Student: How does a small protein grip a surface where acidic and basic side chains lie among exposed aromatic rings? Burying the rings is favorable, but burying a charge without a partner is costly.

The target is a ribosomal-protein-alanine N-acetyltransferase from Fructobacillus: MFLKFRKKKKKEKPVAQTLIDFPTERFEAADGDVLTLRLATVADIPGLVAIQEAVYNGYAPWVSRDFYHELTQEKDRLYLVASKRDQVVAFIALVRREQVPDLHIANIAVLPVWQGRQVGSYLINTAKAVAWEINLPKLSLEARRSNTGALALYDRLGFIVEDVIENYYIDNKEDAISMVDYLDA

The starting minibinder is: KFKKVETVEEAKEYFANNPEAEFVFRRAMREGGMDDSLREYLSDLSPEEAQQKIDLFMKAMKEEQQ

This is the structural model for those sequences.
Amino acid sequence: MFLKFRKKKKKEKPVAQTLIDFPTERFEAADGDVLTLRLATVADIPGLVAIQEAVYNGYAPWVSRDFYHELTQEKDRLYLVASKRDQVVAFIALVRREQVPDLHIANIAVLPVWQGRQVGSYLINTAKAVAWEINLPKLSLEARRSNTGALALYDRLGFIVEDVIENYYIDNKEDAISMVDYLDA
Amino acid sequence: KFKKVETVEEAKEYFANNPEAEFVFRRAMREGGMDDSLREYLSDLSPEEAQQKIDLFMKAMKEEQQ
């Protein structure tokens, strides 16, 4: 029986994210708490789901299977997690887009109690370092036109507006502001 | 075959038989819009037809989750 014959190698199999060998590192949040930044694994999925349940206000909620597919089947997507001890408190999802070319921030989320402590800023600055390491010329993202707080943050971090994409967000047809940071400027 | 999906029930059956398509549609909805994978599924459709199919799959996904 194939299902009963599965080898023991399946436990916590490494996510085959081949974009970069990212060593675990530590960083300080604004109030002095020390966090760890590292590659996500399938063991992190409950934490990723919990973060999205806390902060996601969109049309199609994230479920464990979605993260599992992202972590195990998507070779151009890189997930980094910030954790305090065993608790995942934030993550960033990055996509290598060969045709553009760029590194694209597909998702970034921080647990509400950790917001406003420069954790998101650290994740974004790390994404810039990743783009540089894998020889991509720019980092890109979209934000809702109405999300003036996020737009202001990205502007402070060196992003400039590249385009306005009309009716981009499916839930309310809100425009997206496309922003880019050209890394070799 | 995707182009021939015209009702909510047909969309539900399509997703049941095409789980990679369901993942692609769900990811596009979560990330705010059209990504390259979704564009490939919709590439043979006019913008109006593509929007109608998106709306149909969105309704199918909501009904399966209710």

Tutor: It begins with helix 2 against the target's charged patch, including Asp66, Glu70 and Arg77, and helix 4 against target loop residues Tyr59 and Ile170. All structures and changes in binding here are predictions, not measurements.

Student: What does Glu22Asp/Arg26Lys/Lys62Gly do to the binder?

Tutor: It ranks worse, so the starting design remains the running best. Originally, binder Arg26 forms a salt bridge with target Asp66 and a hydrogen bond to the backbone of target Pro61, while binder Lys62 rests on target Tyr59. The variant cannot be placed reliably. Lysine may fail to reproduce arginine's bonds, or glycine may loosen helix 4.

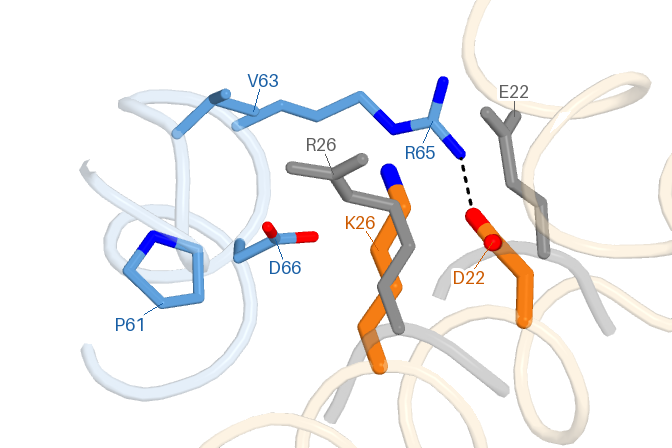
Arg26Lys and Glu22Asp near target Pro61, Arg65 and Asp66, with old side chains gray, new ones orange and target residues blue. These views use one predicted model apiece and draw its polar contacts as dashes; the discussion ignores those that don't recur across predictions.

Student: What about Pro19Phe/Phe23His, in helix 2?

Tutor: That comes out ahead in the prediction and becomes the running best. Binder Phe19 lies against target Arg65 and Asp66, where proline has no lasting contact. Binder His23 keeps phenylalanine's contacts with target Asp66, His69 and Glu70, adds Trp62, and hydrogen-bonds to both acids. A polar ring plausibly suits carboxylates better than a greasy one, though either mutation could supply the gain.

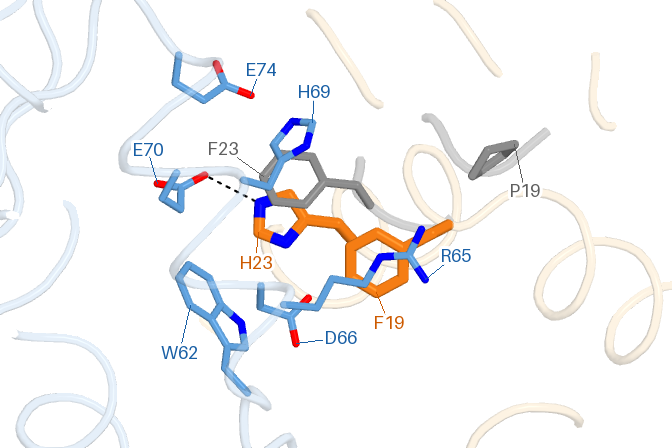
Phe23His and Pro19Phe beside target Trp62, Arg65, Asp66, His69 and Glu70.

Student: And Arg30Leu/Ile54Phe?

Tutor: This is expected to be a stronger binder, and both mutations carry forward. In helix 2, Leu30 gives up arginine's hydrogen bond to target Gln52 and sits against target Tyr56 and Trp62. In helix 4, Phe54 presses on target Ile170, which isoleucine only grazes. Together they probably improve nonpolar burial, even though a salt bridge to target Lys173 disappears.

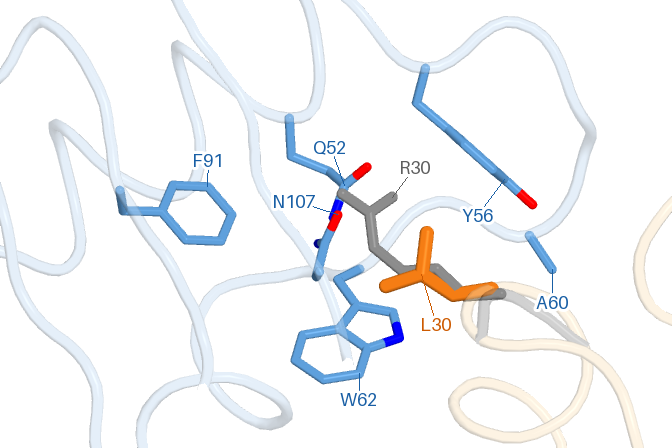
Arg30Leu among target Gln52, Tyr56 and Trp62.

Student: How does Met29Leu/Glu31Asp/Gly33Glu fare?

Tutor: It ranks far worse and is dropped. In the running best, Met29 touches target Tyr59, Glu31 pairs with target Arg77, and the backbone of loop residue Gly33 bonds to that of target Tyr168. The variant has no dependable pose, so I can only infer that aspartate falls short or that the loop needs glycine's flexibility.

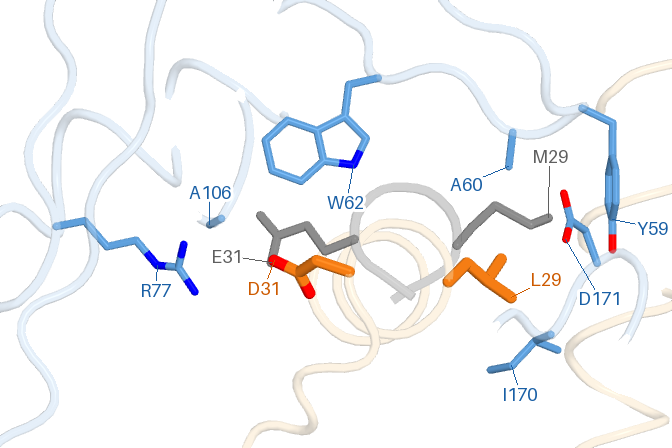
Glu31Asp and Met29Leu with target Tyr59, Arg77 and Ala106.

Student: What happens with His23Arg/Leu30His?

Tutor: It falls far behind in the prediction, and the binder shifts position. Its Arg23 makes a salt bridge with target Asp66 but lacks histidine's contacts with target His69 and Glu70. Its residue 30 leaves target Tyr56 and Trp62 for His69. Adding a complementary charge apparently cannot make up for the lost fit.

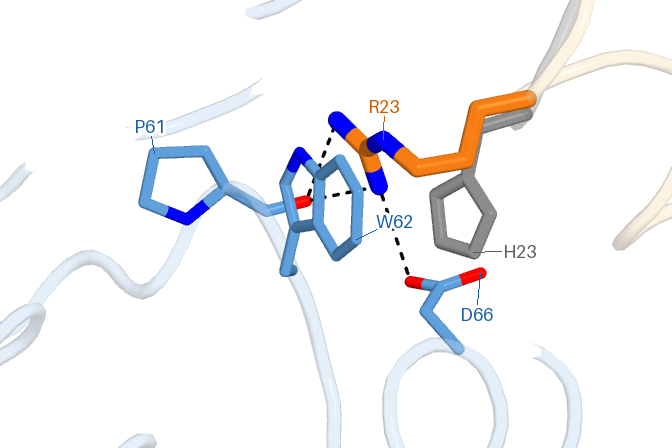
His23Arg near target Pro61, Trp62 and Asp66, with the old binder laid onto the new pose.

Student: And Glu31Ala/Met61Phe?

Tutor: A much weaker binder is expected. Binder Ala31 loses the salt bridge to target Arg77 and the contact with Ala106. In helix 4, Phe61 finds no steady partner, whereas methionine meets target Ala60. Binder Glu31 sits near the like charge of target Glu70, but its salt bridge may be worth that repulsion.

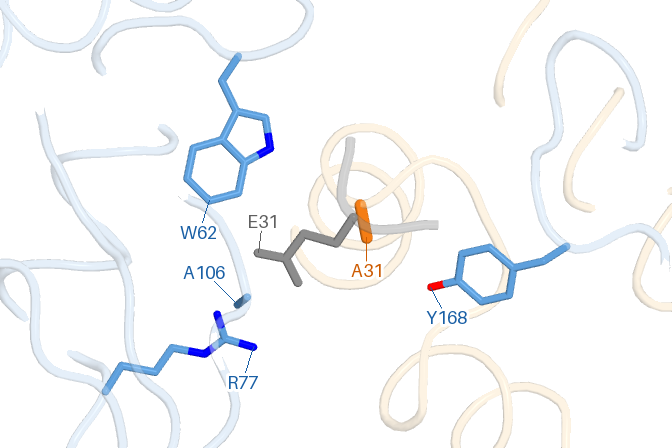
Glu31Ala with target Arg77, Ala106 and Tyr168.

Student: What does Leu30Phe/Phe54Ile give?

Tutor: It ranks worse, leaving the running best unchanged. Binder Phe30 keeps target Tyr56 and Trp62 and also reaches Gln52, Pro61, Phe91 and Asn107, while binder Ile54 still meets target Ile170. However, binder Arg26 and Met61 both lose target Ala60. The larger ring may disturb neighboring packing, or the smaller residue 54 may bury less surface.

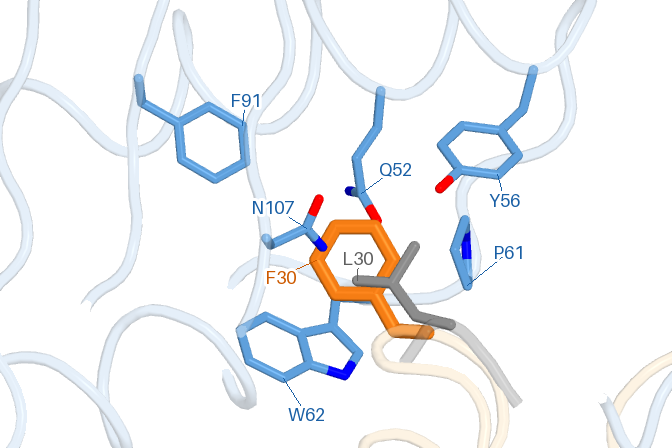
Leu30Phe among target Gln52, Tyr56, Pro61, Trp62, Phe91 and Asn107.

Student: How about Glu20Gln/Glu22Leu/Ala28Tyr/Met58Ile?

Tutor: This trial ranks better and supplies the new running best. Tyr28 in helix 2 and Ile58 in helix 4 both settle against target Ile170, which their predecessors merely brush. Binder Gln20 and Leu22 make no persistent contact, though removing negative charges near an acidic patch could help. Enclosing that hydrophobic isoleucine is a reasonable explanation, but no mutation is isolated.

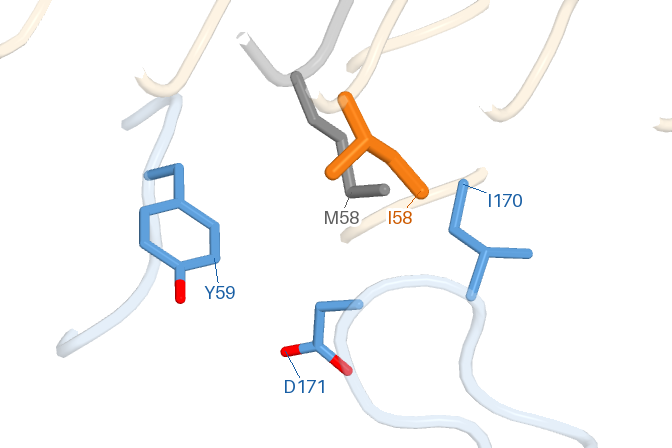
Met58Ile beside target Tyr59, Ile170 and Asp171.

Student: What about His23Arg/Leu30Phe on that design?

Tutor: It comes out far behind in the prediction, with no trustworthy placement. The binder gives up the histidine that bonds to target Asp66 and Glu70, and adds bulk where leucine meets target Tyr56 and Trp62. Each mutation also appears in an earlier setback, though always with a companion.

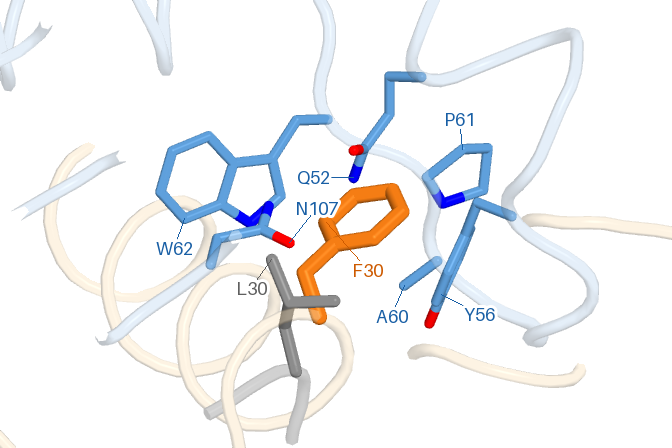
Leu30Phe near target Tyr56 and Trp62, with the variant laid onto the earlier design's pose.

Student: And Arg27Phe/Leu30Phe?

Tutor: That also ranks far worse, and no clear pose emerges. In the running best, Arg27 in helix 2 lies along target Trp62 and forms salt bridges with target Glu70 and Glu74. Phenylalanine could offer packing but cannot pair with acids, which may compound any cost of Leu30Phe.

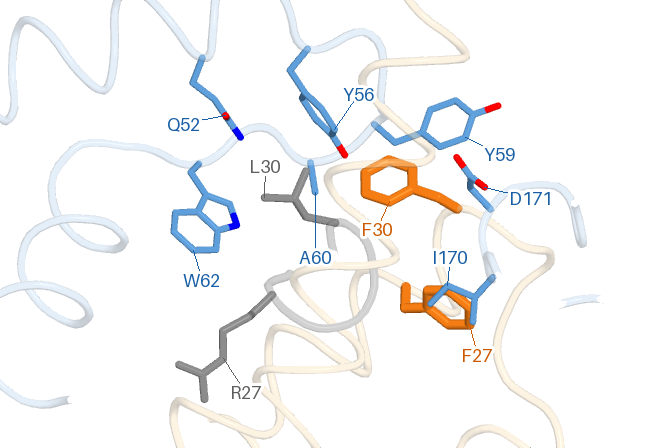
Leu30Phe and Arg27Phe with target Tyr56, Tyr59, Trp62 and Ile170, overlaid on the earlier pose.

Student: Where does His23Thr/Arg26Val land?

Tutor: Far behind in the prediction, without a convincing complex. Threonine is probably too short to bridge target Asp66 and Glu70, and valine cannot replace arginine's salt bridge to Asp66. Both also branch close to the backbone, which tends to destabilize a helix.

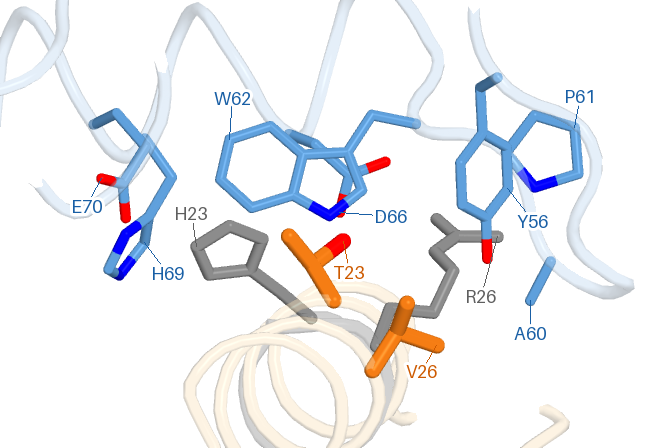
His23Thr and Arg26Val near target Ala60, Asp66 and Glu70, overlaid on the earlier pose.

Student: What follows from Gly32Val/Phe54Ile?

Tutor: The variant is expected to be a much weaker binder, and its placement is uncertain. In the running best, Gly32 hydrogen-bonds through its backbone to target Tyr168, and Phe54 covers target Ile170. Valine may forbid the loop shape that glycine allows, although losing the ring could contribute too.

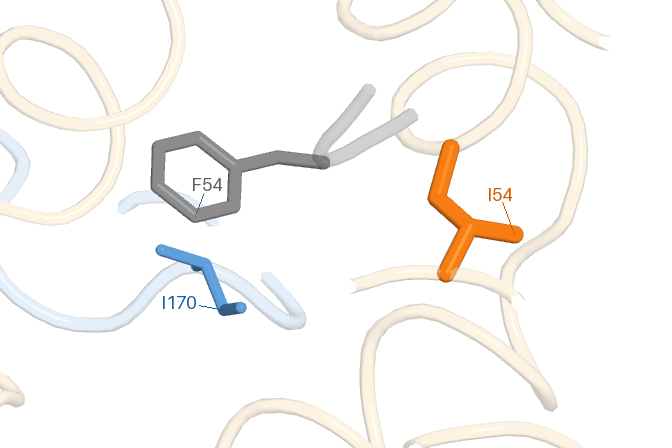
Phe54Ile beside target Ile170, overlaid on the earlier pose.

Student: And His23Thr/Tyr28Phe/Gln51Met/Phe54Ser?

Tutor: It ranks far worse, with no reliable pose to inspect. It removes the binder's histidine at the acidic patch, the glutamine bonded to target Lys173, and one ring against target Ile170, while stripping another ring's hydroxyl. Losing His23 and Phe54 seems the likeliest cause, given the earlier trials.

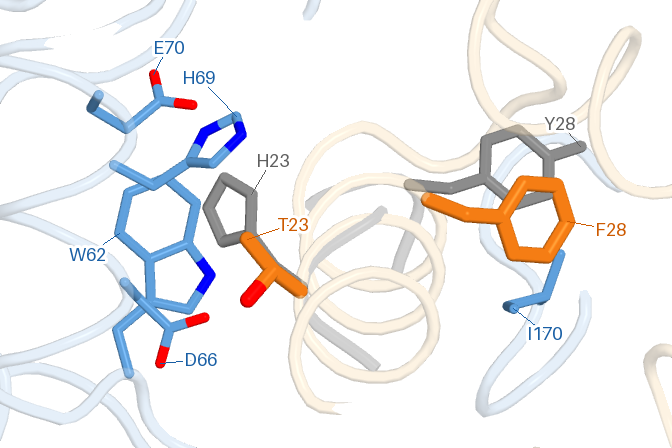
His23Thr and Tyr28Phe with target Asp66, Glu70 and Ile170, overlaid on the earlier pose.

Student: How does Leu30Val/Met61Ser/Lys62Ala compare?

Tutor: The prediction puts it far behind and settles on no firm arrangement. All three binder side chains shrink: Leu30 from against target Tyr56 and Trp62, Met61 from target Ala60, and Lys62 from target Tyr59. The replacements presumably cover too little of this largely nonpolar loop.

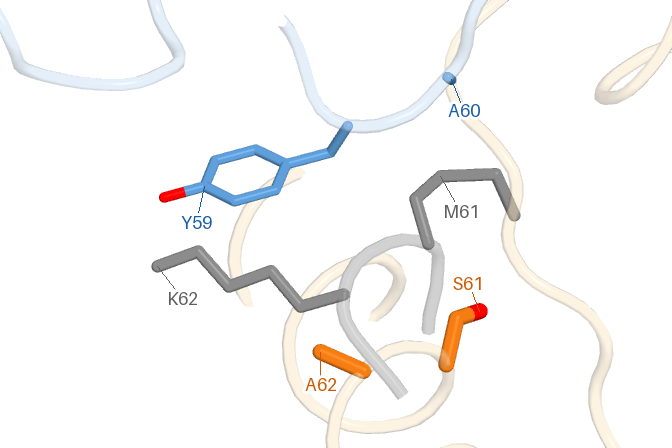
Met61Ser and Lys62Ala near target Tyr59 and Ala60, overlaid on the earlier pose.

Student: What about Phe2Leu/Gln51Asp/Lys59Gln?

Tutor: It comes out ahead in the prediction and becomes the running best. Binder positions 2, in a loop, and 59, in helix 4, have no steady target contact before or after. Binder Asp51 loses glutamine's hydrogen bond to target Lys173 without gaining a salt bridge. Binder Ile58 newly touches target Asp171, but the contacts do not really explain the gain.

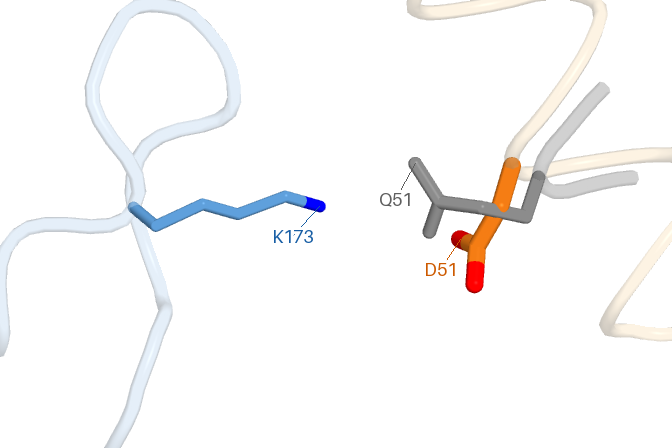
Gln51Asp with target Lys173.

Student: And Arg26Leu/Lys62Arg?

Tutor: It ranks far worse and is not kept. In the running best, Arg26 lies against target Ala60 and Trp62 while pairing with Asp66, and Lys62 rests on target Tyr59. The variant has no secure pose. Lysine, valine and leucine at binder position 26 all accompany setbacks, suggesting that arginine's shape matters along with its charge, though none is tried alone.

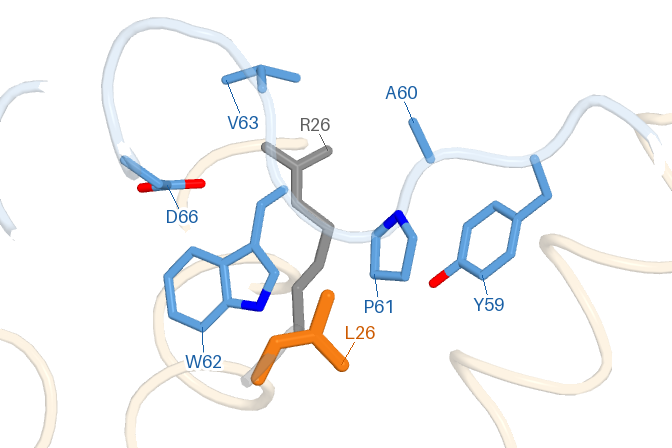
Arg26Leu near target Ala60, Trp62 and Asp66.

Student: Which design is best overall?

Tutor: The one combining Pro19Phe/Phe23His, Arg30Leu/Ile54Phe, Glu20Gln/Glu22Leu/Ala28Tyr/Met58Ile and Phe2Leu/Gln51Asp/Lys59Gln. It ranks far better than the start, with a confidently predicted interface.

Its sequence is: KLKKVETVEEAKEYFANNFQALHVFRRYMLEGGMDDSLREYLSDLSPEEADQKFDLFIQAMKEEQQ

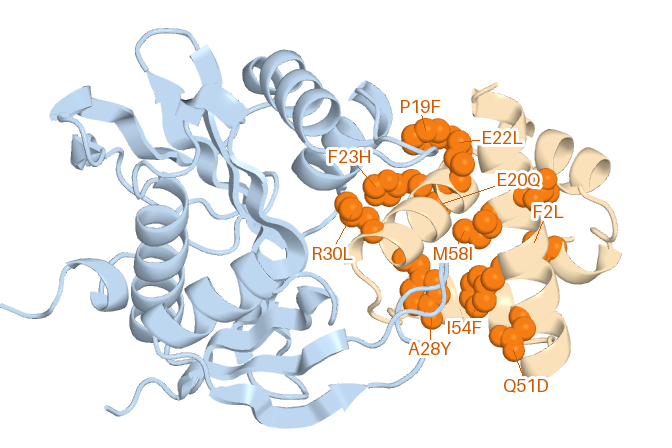
The whole final complex, with the target pale blue, the binder pale orange and side chains that differ from the start as orange spheres.

Student: So what does this target want from a binder?

Tutor: The predictions favor a helix whose polar side chains both pack and bond: His23 at target Asp66 and Glu70, Arg26 at target Asp66, Arg27 at target Glu70 and Glu74, and Glu31 at target Arg77. Around these, they favor Phe19 over target Arg65 and Asp66, and a medium-sized hydrophobe, Leu30, against target Trp62. Binder Tyr28, Met29, Phe54 and Ile58 surround target Ile170 with nonpolar surface, while the long binder side chains Met61 and Lys62 cover target Tyr59. Binder glycines 32 and 33 present their backbone to target Tyr168.

Because mutations come in groups, each preference is an inference. Still, the predictions argue against replacing the histidine or those charged partners, making position 30 larger, smaller or polar, adding side chains to the glycine loop, and trimming the residues that cover the target's nonpolar loops.